Design review of a nanobody against a Bdellovibrionota histidine kinase

The target sequence, which may be a single domain of the kinase: MKHISVEEFTTPAVHVVDQNASIDIAFKIMKDNGIRHLPVSDGNQIVGIISERDVMSIYGKSWCDGVLVKDFMNESVLAVNKDDSLGEVAYQLSSNKVGSAIVLNNRNRVYGIFTVTDALNALVEVFVDDAYKRSDLRN

The starting nanobody sequence: QVQLVESGGGLVQAEGSLRLSCLVSGDISGDNTLGWYRQAPGKQREFVARIASDGDTKYADSVRGRFTISKDNSKKTLYLQMGSLQPEDTAVYYCRLKTEDTYWGQGTQVTVSS

Backbone model:
């Protein structure tokens, strides 16, 4: 089996939000850029991941004024390198029971976010798409 | 949804050159990775090249030094400049866009005759 890096199936993340930013700022970044997950920083390191689903659960409600990203972010951060094996990273998501990982480049800066959905899409691209294109298995 | 349309494929003699284009219906300046894959008859689809959102490029060993990936954000177009083509480069070439979702083009045939 050829080596497939997690990078190939990782959603790039050029945007990072501060943990003390308002939920409104996080939502605007997501909406303006068409993204559903944001890495969260404390100024020094990534301390969480916040999703569109997290933000949408409270967005637009009158009591959410002043609510901070750190109040809703997922703090269970698994970090991996972009060159790590796709299969090994998928295993780490499963064994650590987390829905996503922060993917770092070789300079320990955020490259992107790799999610369980990305892992499922990778299975489709690598194994299912080949099976469908090789219809001779049925004919 | 986002659509990808490849063009520029065709028949070319060995040692020749070809430029593939991939027109994307959506913005390509943000959080995404664009790439080229290829599939020869009877083989699995394989990675050829990708360009990351920061402009960083990566190539398969089999094409490094001969192929150049690039994009033009204003034209929403991904390119693959293929040089020193060999018969083993014969394949259907696919454009791929990775955002939080994955989008594929229909493919364009490249045939390199000896």
């Amino acid at each position: 089996m050829k080596h497939i890096s997690v990078e190939e199936f990782t959603t790039p993340a050029v945007h990072v939000v501060d943990q003390n930013a308002s939920i409104d700022i996080a939502f605007k970044i997501m909406k303006d850029n068409g993204i559903r997950h944001l890495p969260v920083s404390d100024g020094n390191q990534i301390v969480g991941i916040i999703s569109e689903r997290d933000v949408m659960s409270i967005y637009g409600k009158s009591w959410c004024d002043g609510v901070l990203v750190k109040d809703f972010m997922n703090e269970s951060v698994l970090a991996v390198n972009k060159d790590d094996s796709l299969g090994e990273v998928a295993y780490q998501l499963s064994s650590n029971k987390v829905g996503s990982a922060i993917v770092l480049n070789n300079r320990n800066r955020v490259y992107g976010i790799f999610t369980v959905t990305d892992a499922l899409n990778a299975l489709v691209e690598v194994f299912v798409d080949d099976a469908y294109k090789r219809s001779d298995l049925r004919n | 949804q986002v659509q990808l349309v490849e063009s520029g494929g065709g028949l070319v003699q060995a040692e020749g050159s070809l430029r593939l284009s991939c027109l994307v219906s959506g913005d390509i300046s943000g959080d995404n990775t664009l790439g080229w894959y290829r599939q020869a008859p009877g083989k699995q689809r394989e990675f050829v090249a990708r360009i990351a959102s920061d402009g960083d490029t990566k190539y398969a060993d089999s094409v490094r030094g001969r192929f150049t990936i690039s994009k033009d954000n204003s034209k929403k177009t991904l390119y693959l400049q293929m040089g020193s083509l060999q018969p083993e480069d014969t394949a259907v070439y696919y454009c791929r866009l990775k955002t939080e979702d994955t989008y594929w083009g229909q493919g364009t045939q490249v045939t390199v005759s000896s």

The site centres on the target's Glu7 to His15, where a helix runs into a loop, and takes in Ile35, Arg36 and the helical residues Asp118 and Glu125. The nanobody's CDR3 meets it with complementary charges: Arg96 pairs with target Glu125, Lys98 with Asp118, and both Glu100 and Asp101 with Arg36. From CDR2, Arg50 and Lys58 pair with target Glu7, while Asp31 of CDR1 rests on target Val14. Framework residues Tyr37 and Trp104 lie against target Glu8 and Glu125, respectively. Numbering is sequential along each chain and follows no antibody scheme.

All structures and effects on binding described here are computed, not measured. Each candidate is made from the best design so far, called the parent, and compared with it.

The first candidate has asparagine in place of Asp31, threonine in place of Ser53 and serine in place of Lys98, and predicted affinity falls sharply. In the parent, Lys98 lies along target Phe9 and Thr10 and hydrogen bonds to Thr11, besides pairing with Asp118. Asp31 hydrogen bonds to target His15 and the Val14 backbone, while Ser53 in CDR2 only grazes the surface. The candidate cannot be placed reliably on the target. Serine has neither the reach nor the charge of lysine, making it a plausible cause, though the other substitutions may contribute.

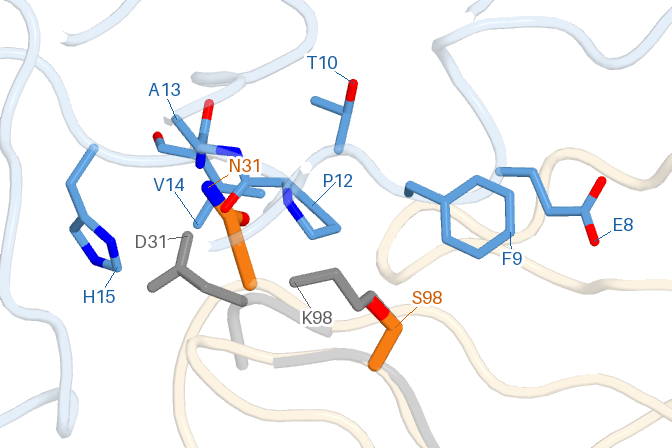
Asparagine in place of Asp31 and serine in place of Lys98 are laid onto the parent's pose near target Phe9, Thr10, Val14 and His15, with old side chains gray, new ones orange and target residues blue. Throughout, dashed lines are the polar contacts of just the one model drawn; only those that persist from model to model count as bonds in the text.

With threonine in place of Ser53, arginine in place of Lys58 and proline in place of Glu100, computed binding goes down steeply. No dependable pose emerges. The parent's Glu100 sits against target Thr11, Ile35 and Arg36 and hydrogen bonds to the backbone of Arg36 and His37. Proline removes the carboxylate and constrains CDR3, which probably matters more than the two conservative substitutions.

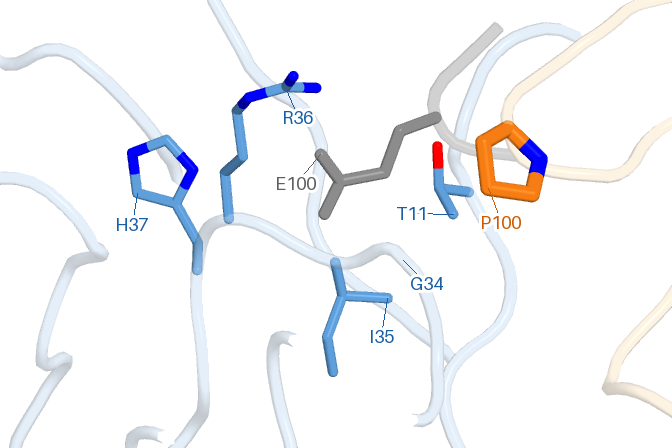
Proline in place of Glu100 is shown with target Thr11, Ile35, Arg36 and His37.

Tyrosine in place of Lys98, together with glutamine in place of Glu100, is expected to reduce affinity greatly. The binding geometry is again uncertain. Both new side chains can hydrogen bond, but neither can form the parent's salt bridges to target Asp118 and Arg36, suggesting that polarity alone is not enough at one or both positions.

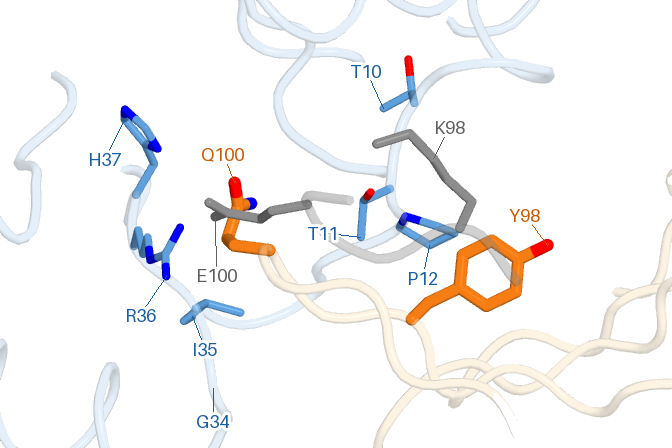
Tyrosine in place of Lys98 and glutamine in place of Glu100 appear with target Thr10, Thr11, Ile35 and Arg36.

Glycine in place of Thr99 leaves predicted affinity about the same, and the parent stays. This CDR3 position gives up a backbone hydrogen bond to target Thr11 and now only brushes Thr11 and Pro12. Shifts elsewhere may balance out: among them, binder Asp101 loses its salt bridge to target Arg36, while binder Lys58 gains one to Asp83. The threonine side chain appears dispensable.

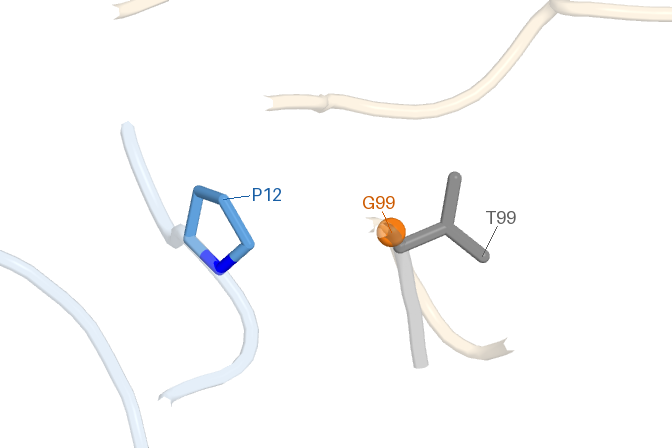
Glycine in place of Thr99 is shown beside target Pro12.

For glutamine in place of Asp31 and aspartate in place of Asn32, both in CDR1, the predicted effect is negative. The longer glutamine spreads over target Pro12 through His15 and bonds to the Pro12 backbone, but the hydrogen bonds to Val14 and His15 disappear. Position 32 stays at the fringe. The wider contact may not repay the lost bonds, or the relocated charge may be unfavorable.

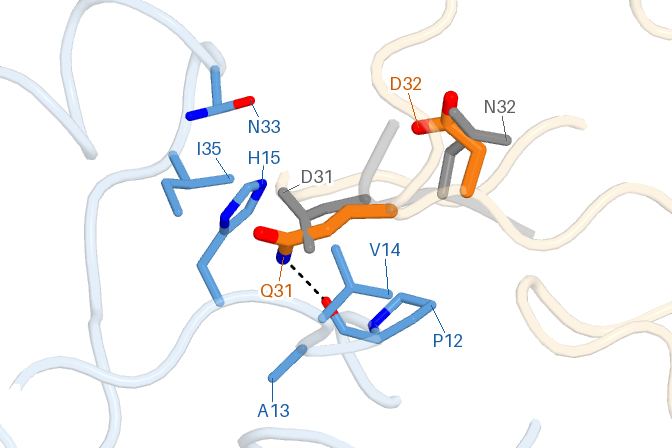
Glutamine in place of Asp31 and aspartate in place of Asn32 are drawn with target Pro12 through His15 and Ile35.

Methionine in place of Thr33 is predicted to strengthen binding. The short CDR1 threonine scarcely reaches target Pro12 and Tyr111, whereas methionine settles against Glu7 and Pro12. A longer, flexible, nonpolar side chain plausibly covers the proline ring and the carbon stem of the glutamate better. This candidate becomes the parent.

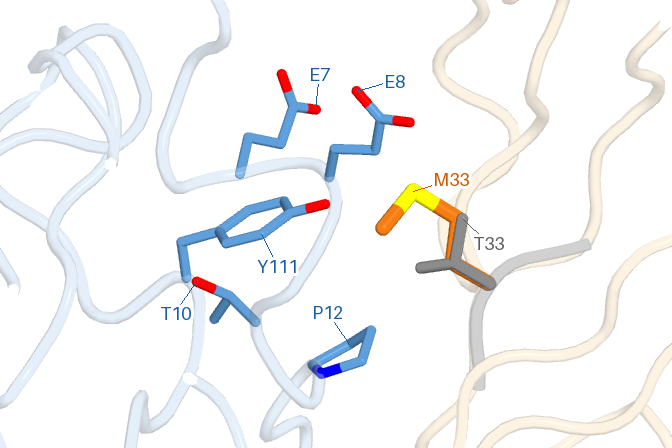
Methionine in place of Thr33 is shown among target Glu7, Glu8, Pro12 and Tyr111.

The next candidate carries phenylalanine in place of Ser29 and lysine in place of Arg50, and its predicted affinity falls a long way. It has no trustworthy pose. In the parent, Ser29 of CDR1 makes no lasting contact, while Arg50 pairs with target Glu7. Lysine keeps that charge but lacks arginine's broad hydrogen-bonding head, which may matter here.

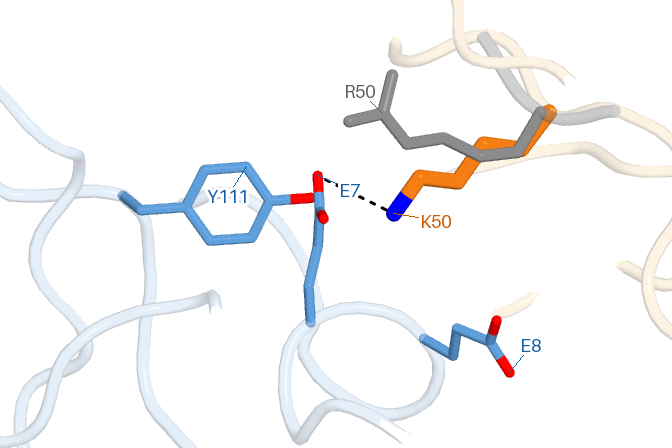
Lysine in place of Arg50 appears with target Glu7, Glu8 and Tyr111.

On its own, phenylalanine in place of Ser29 is predicted to weaken binding. The ring merely skims target Asp32, Asn33 and Gly34, while binder Asp31 loses contact with Ile35 and binder Lys98 loses its hydrogen bond to Thr11. The decline is smaller than in the previous candidate, implying that lysine at 50 does additional harm there.

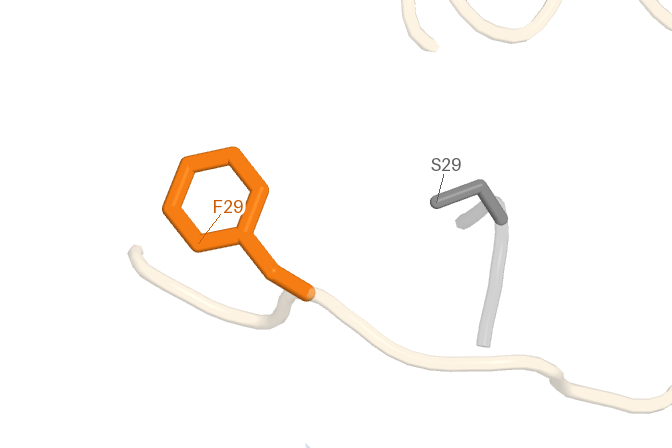
Phenylalanine in place of Ser29 is shown with the parent laid onto the new pose and no target residue near enough to draw.

When phenylalanine in place of Ser29 comes with leucine in place of Met33 and glycine in place of Thr99, computed binding goes up. Leucine lies against target Glu7 and Glu8, shifting the contact from Pro12 toward the helix, and binder Arg50 now also presses against Glu7. Phe29 has no stable partner, and Gly99 keeps the backbone hydrogen bond to target Thr11. The gain comes although binder Lys58 lets go of Glu7, and binder Asp31 of His15 and Ile35. A better fit around leucine is a reasonable explanation, but its effect is not isolated. All three substitutions are carried forward.

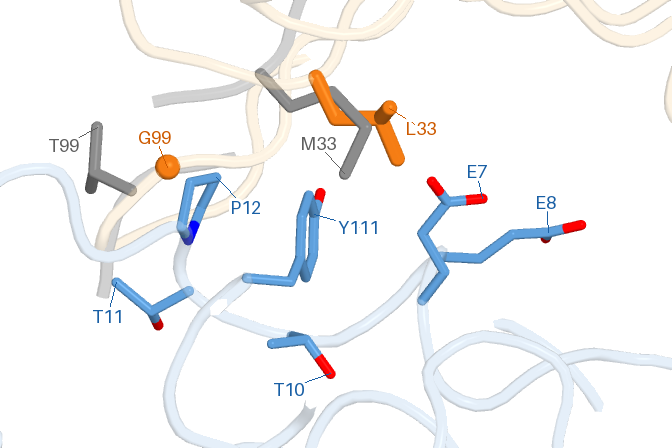
Leucine in place of Met33 and glycine in place of Thr99 are drawn with target Glu7, Glu8, Thr11 and Pro12.

Leucine in place of Asp31 and leucine in place of Thr102 have a strongly negative predicted effect. Position 31 still rests on target Val14, and position 102 in CDR3 exchanges a glancing contact with Glu125 for packing against Phe9. These contacts do not explain the loss.

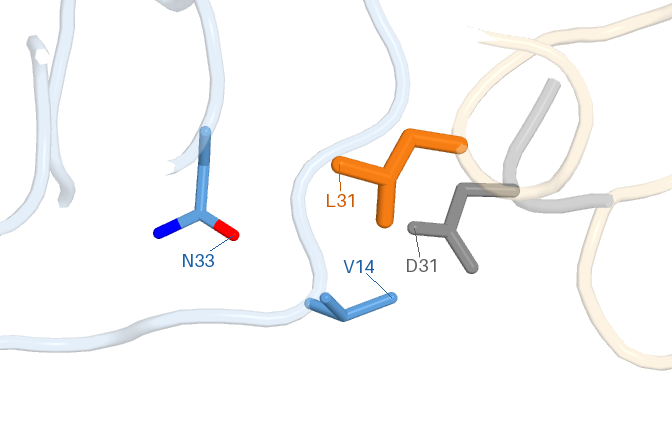
Leucine in place of Asp31 is shown near target Val14 and Asn33.

With glutamate in place of Asp56, asparagine in place of Gly99 and serine in place of Thr102, predicted affinity falls markedly. Glu56 in CDR2 gains a salt bridge to target Lys82, Ser102 gains a hydrogen bond to target Glu125, and Asn99 retains the backbone bond to Thr11. Binder Lys98, however, loses its own bond to Thr11. That may signal a disturbed CDR3, though it hardly accounts for so large a decline.

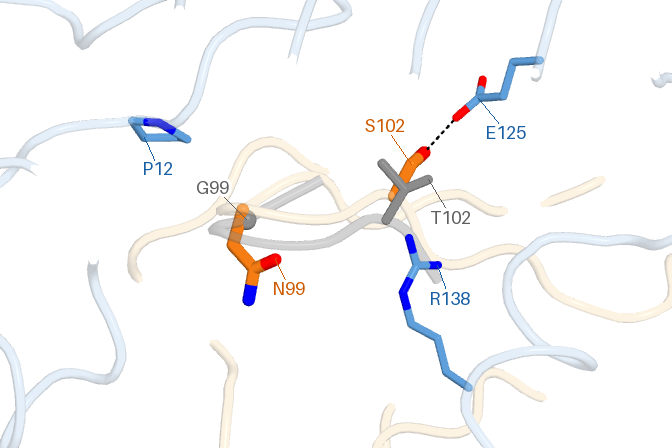
Asparagine in place of Gly99 and serine in place of Thr102 appear with target Pro12, Glu125 and Arg138.

Within CDR3, aspartate in place of Gly99, serine in place of Asp101 and asparagine in place of Tyr103 are expected to reduce affinity severely. No reliable complex is obtained, so the reasons are tentative. Serine cannot keep the salt bridge to target Arg36, and aspartate adds charge where the loop approaches target Thr11. Tyr103 has no persistent contact with the target but might support the loop's shape.

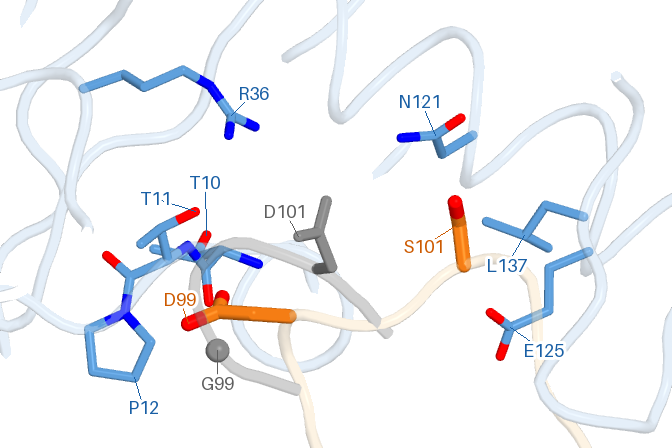
Aspartate in place of Gly99 and serine in place of Asp101 are laid onto the parent's pose near target Thr11, Pro12 and Arg36.

Another candidate combines tyrosine in place of Asp56, arginine in place of Lys58 and glycine in place of Glu100, and computed binding goes down by a wide margin. Its placement is unresolved. The parent's residues 56 and 58 touch the target only lightly, so suspicion falls on glycine, which removes the whole side chain that engages target Thr11, Ile35 and Arg36.

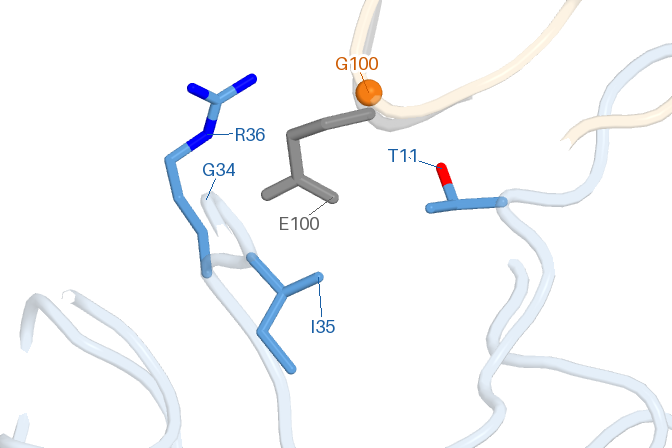
Glycine in place of Glu100 is shown with target Thr11, Gly34, Ile35 and Arg36.

Arginine in place of Gly30 and serine in place of Lys58 are expected to enhance affinity. Neither does much directly: Arg30 in CDR1 finds no regular partner, and position 58 goes from grazing target Ser5 to grazing Glu7. Binder Arg50, however, adds packing and a salt bridge with target Glu8 and is no longer close to the like charge of Lys82. Framework Glu46 pairs with target Lys2, while Gly99 loses its backbone bond to Thr11. Better charge pairing may underlie the gain, which cannot be assigned to either substitution alone. Both pass into the new parent.

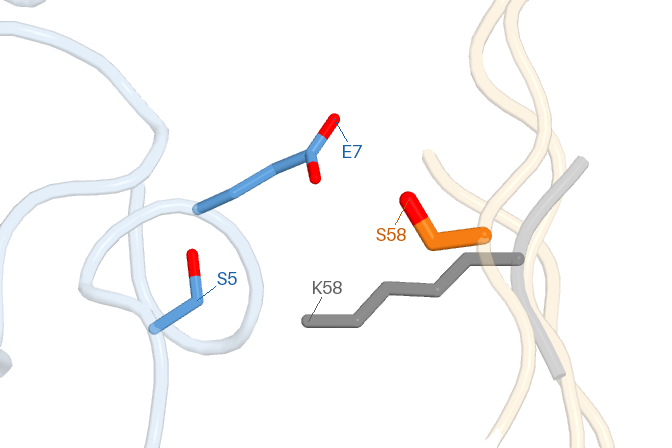
Serine in place of Lys58 is drawn beside target Ser5 and Glu7.

Isoleucine in place of Leu33 is predicted to weaken binding greatly. The side chain leaves target Glu7 and Glu8 for Pro12 and Tyr111. Binder Tyr37 and Ala52 gain packing, but Arg50 no longer lies against target Glu8, and the Glu46 salt bridge to target Lys2 breaks. Because the two isomers are equal in size, shape is the likely cause: branching next to the backbone seems to direct the bulk away from the helix.

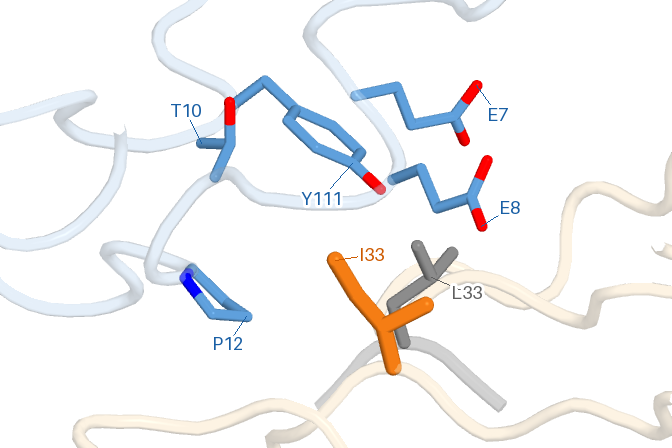
Isoleucine in place of Leu33 is shown among target Glu7, Glu8, Pro12 and Tyr111.

The best design overall is therefore the parent of that last candidate, which differs from the start by Phe29, Arg30, Leu33, Ser58 and Gly99. Its computed binding is far stronger than that of the starting nanobody, and its interface is modelled with confidence.

Its sequence is: QVQLVESGGGLVQAEGSLRLSCLVSGDIFRDNLLGWYRQAPGKQREFVARIASDGDTSYADSVRGRFTISKDNSKKTLYLQMGSLQPEDTAVYYCRLKGEDTYWGQGTQVTVSS

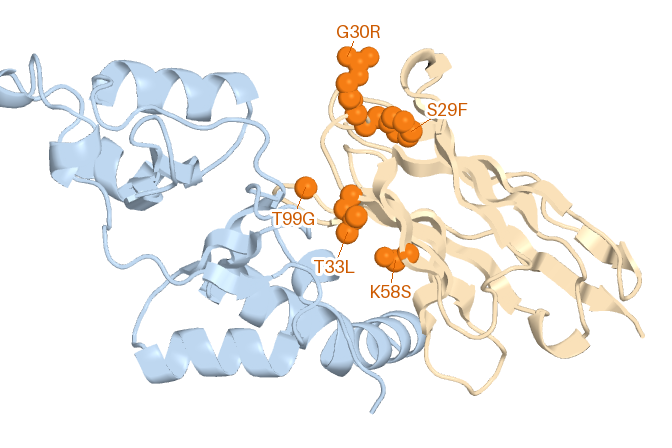
The whole final complex is shown with the target pale blue, the binder pale orange and the side chains that differ from the start as orange spheres.

For this target, the predictions favor long charged side chains in CDR3: arginine at 96 for target Glu125, lysine at 98 for Asp118 and Thr11, and glutamate at 100 for Arg36. At target Glu7 and Glu8 they favor arginine at binder position 50 alongside leucine at 33, where methionine also improves on threonine. Binder Asp31 on target Val14 and Asp56 near Lys82 complete the interface, with framework support from Tyr37, Glu46 and Trp104. Small residues suffice at 58 and 99, and Phe29 and Arg30 have no demonstrated benefit of their own.

The predictions argue most directly against isoleucine at 33, and against phenylalanine at 29 as a lone substitution. They also disfavor every candidate that replaces Asp31, Arg50, Lys98, Glu100 or Thr102, although each of those carries other substitutions too. New contacts at the edge of the site are no assurance of higher predicted affinity, so the safer course is to preserve the central charge pairs and the fit against the target's Glu7 and Glu8.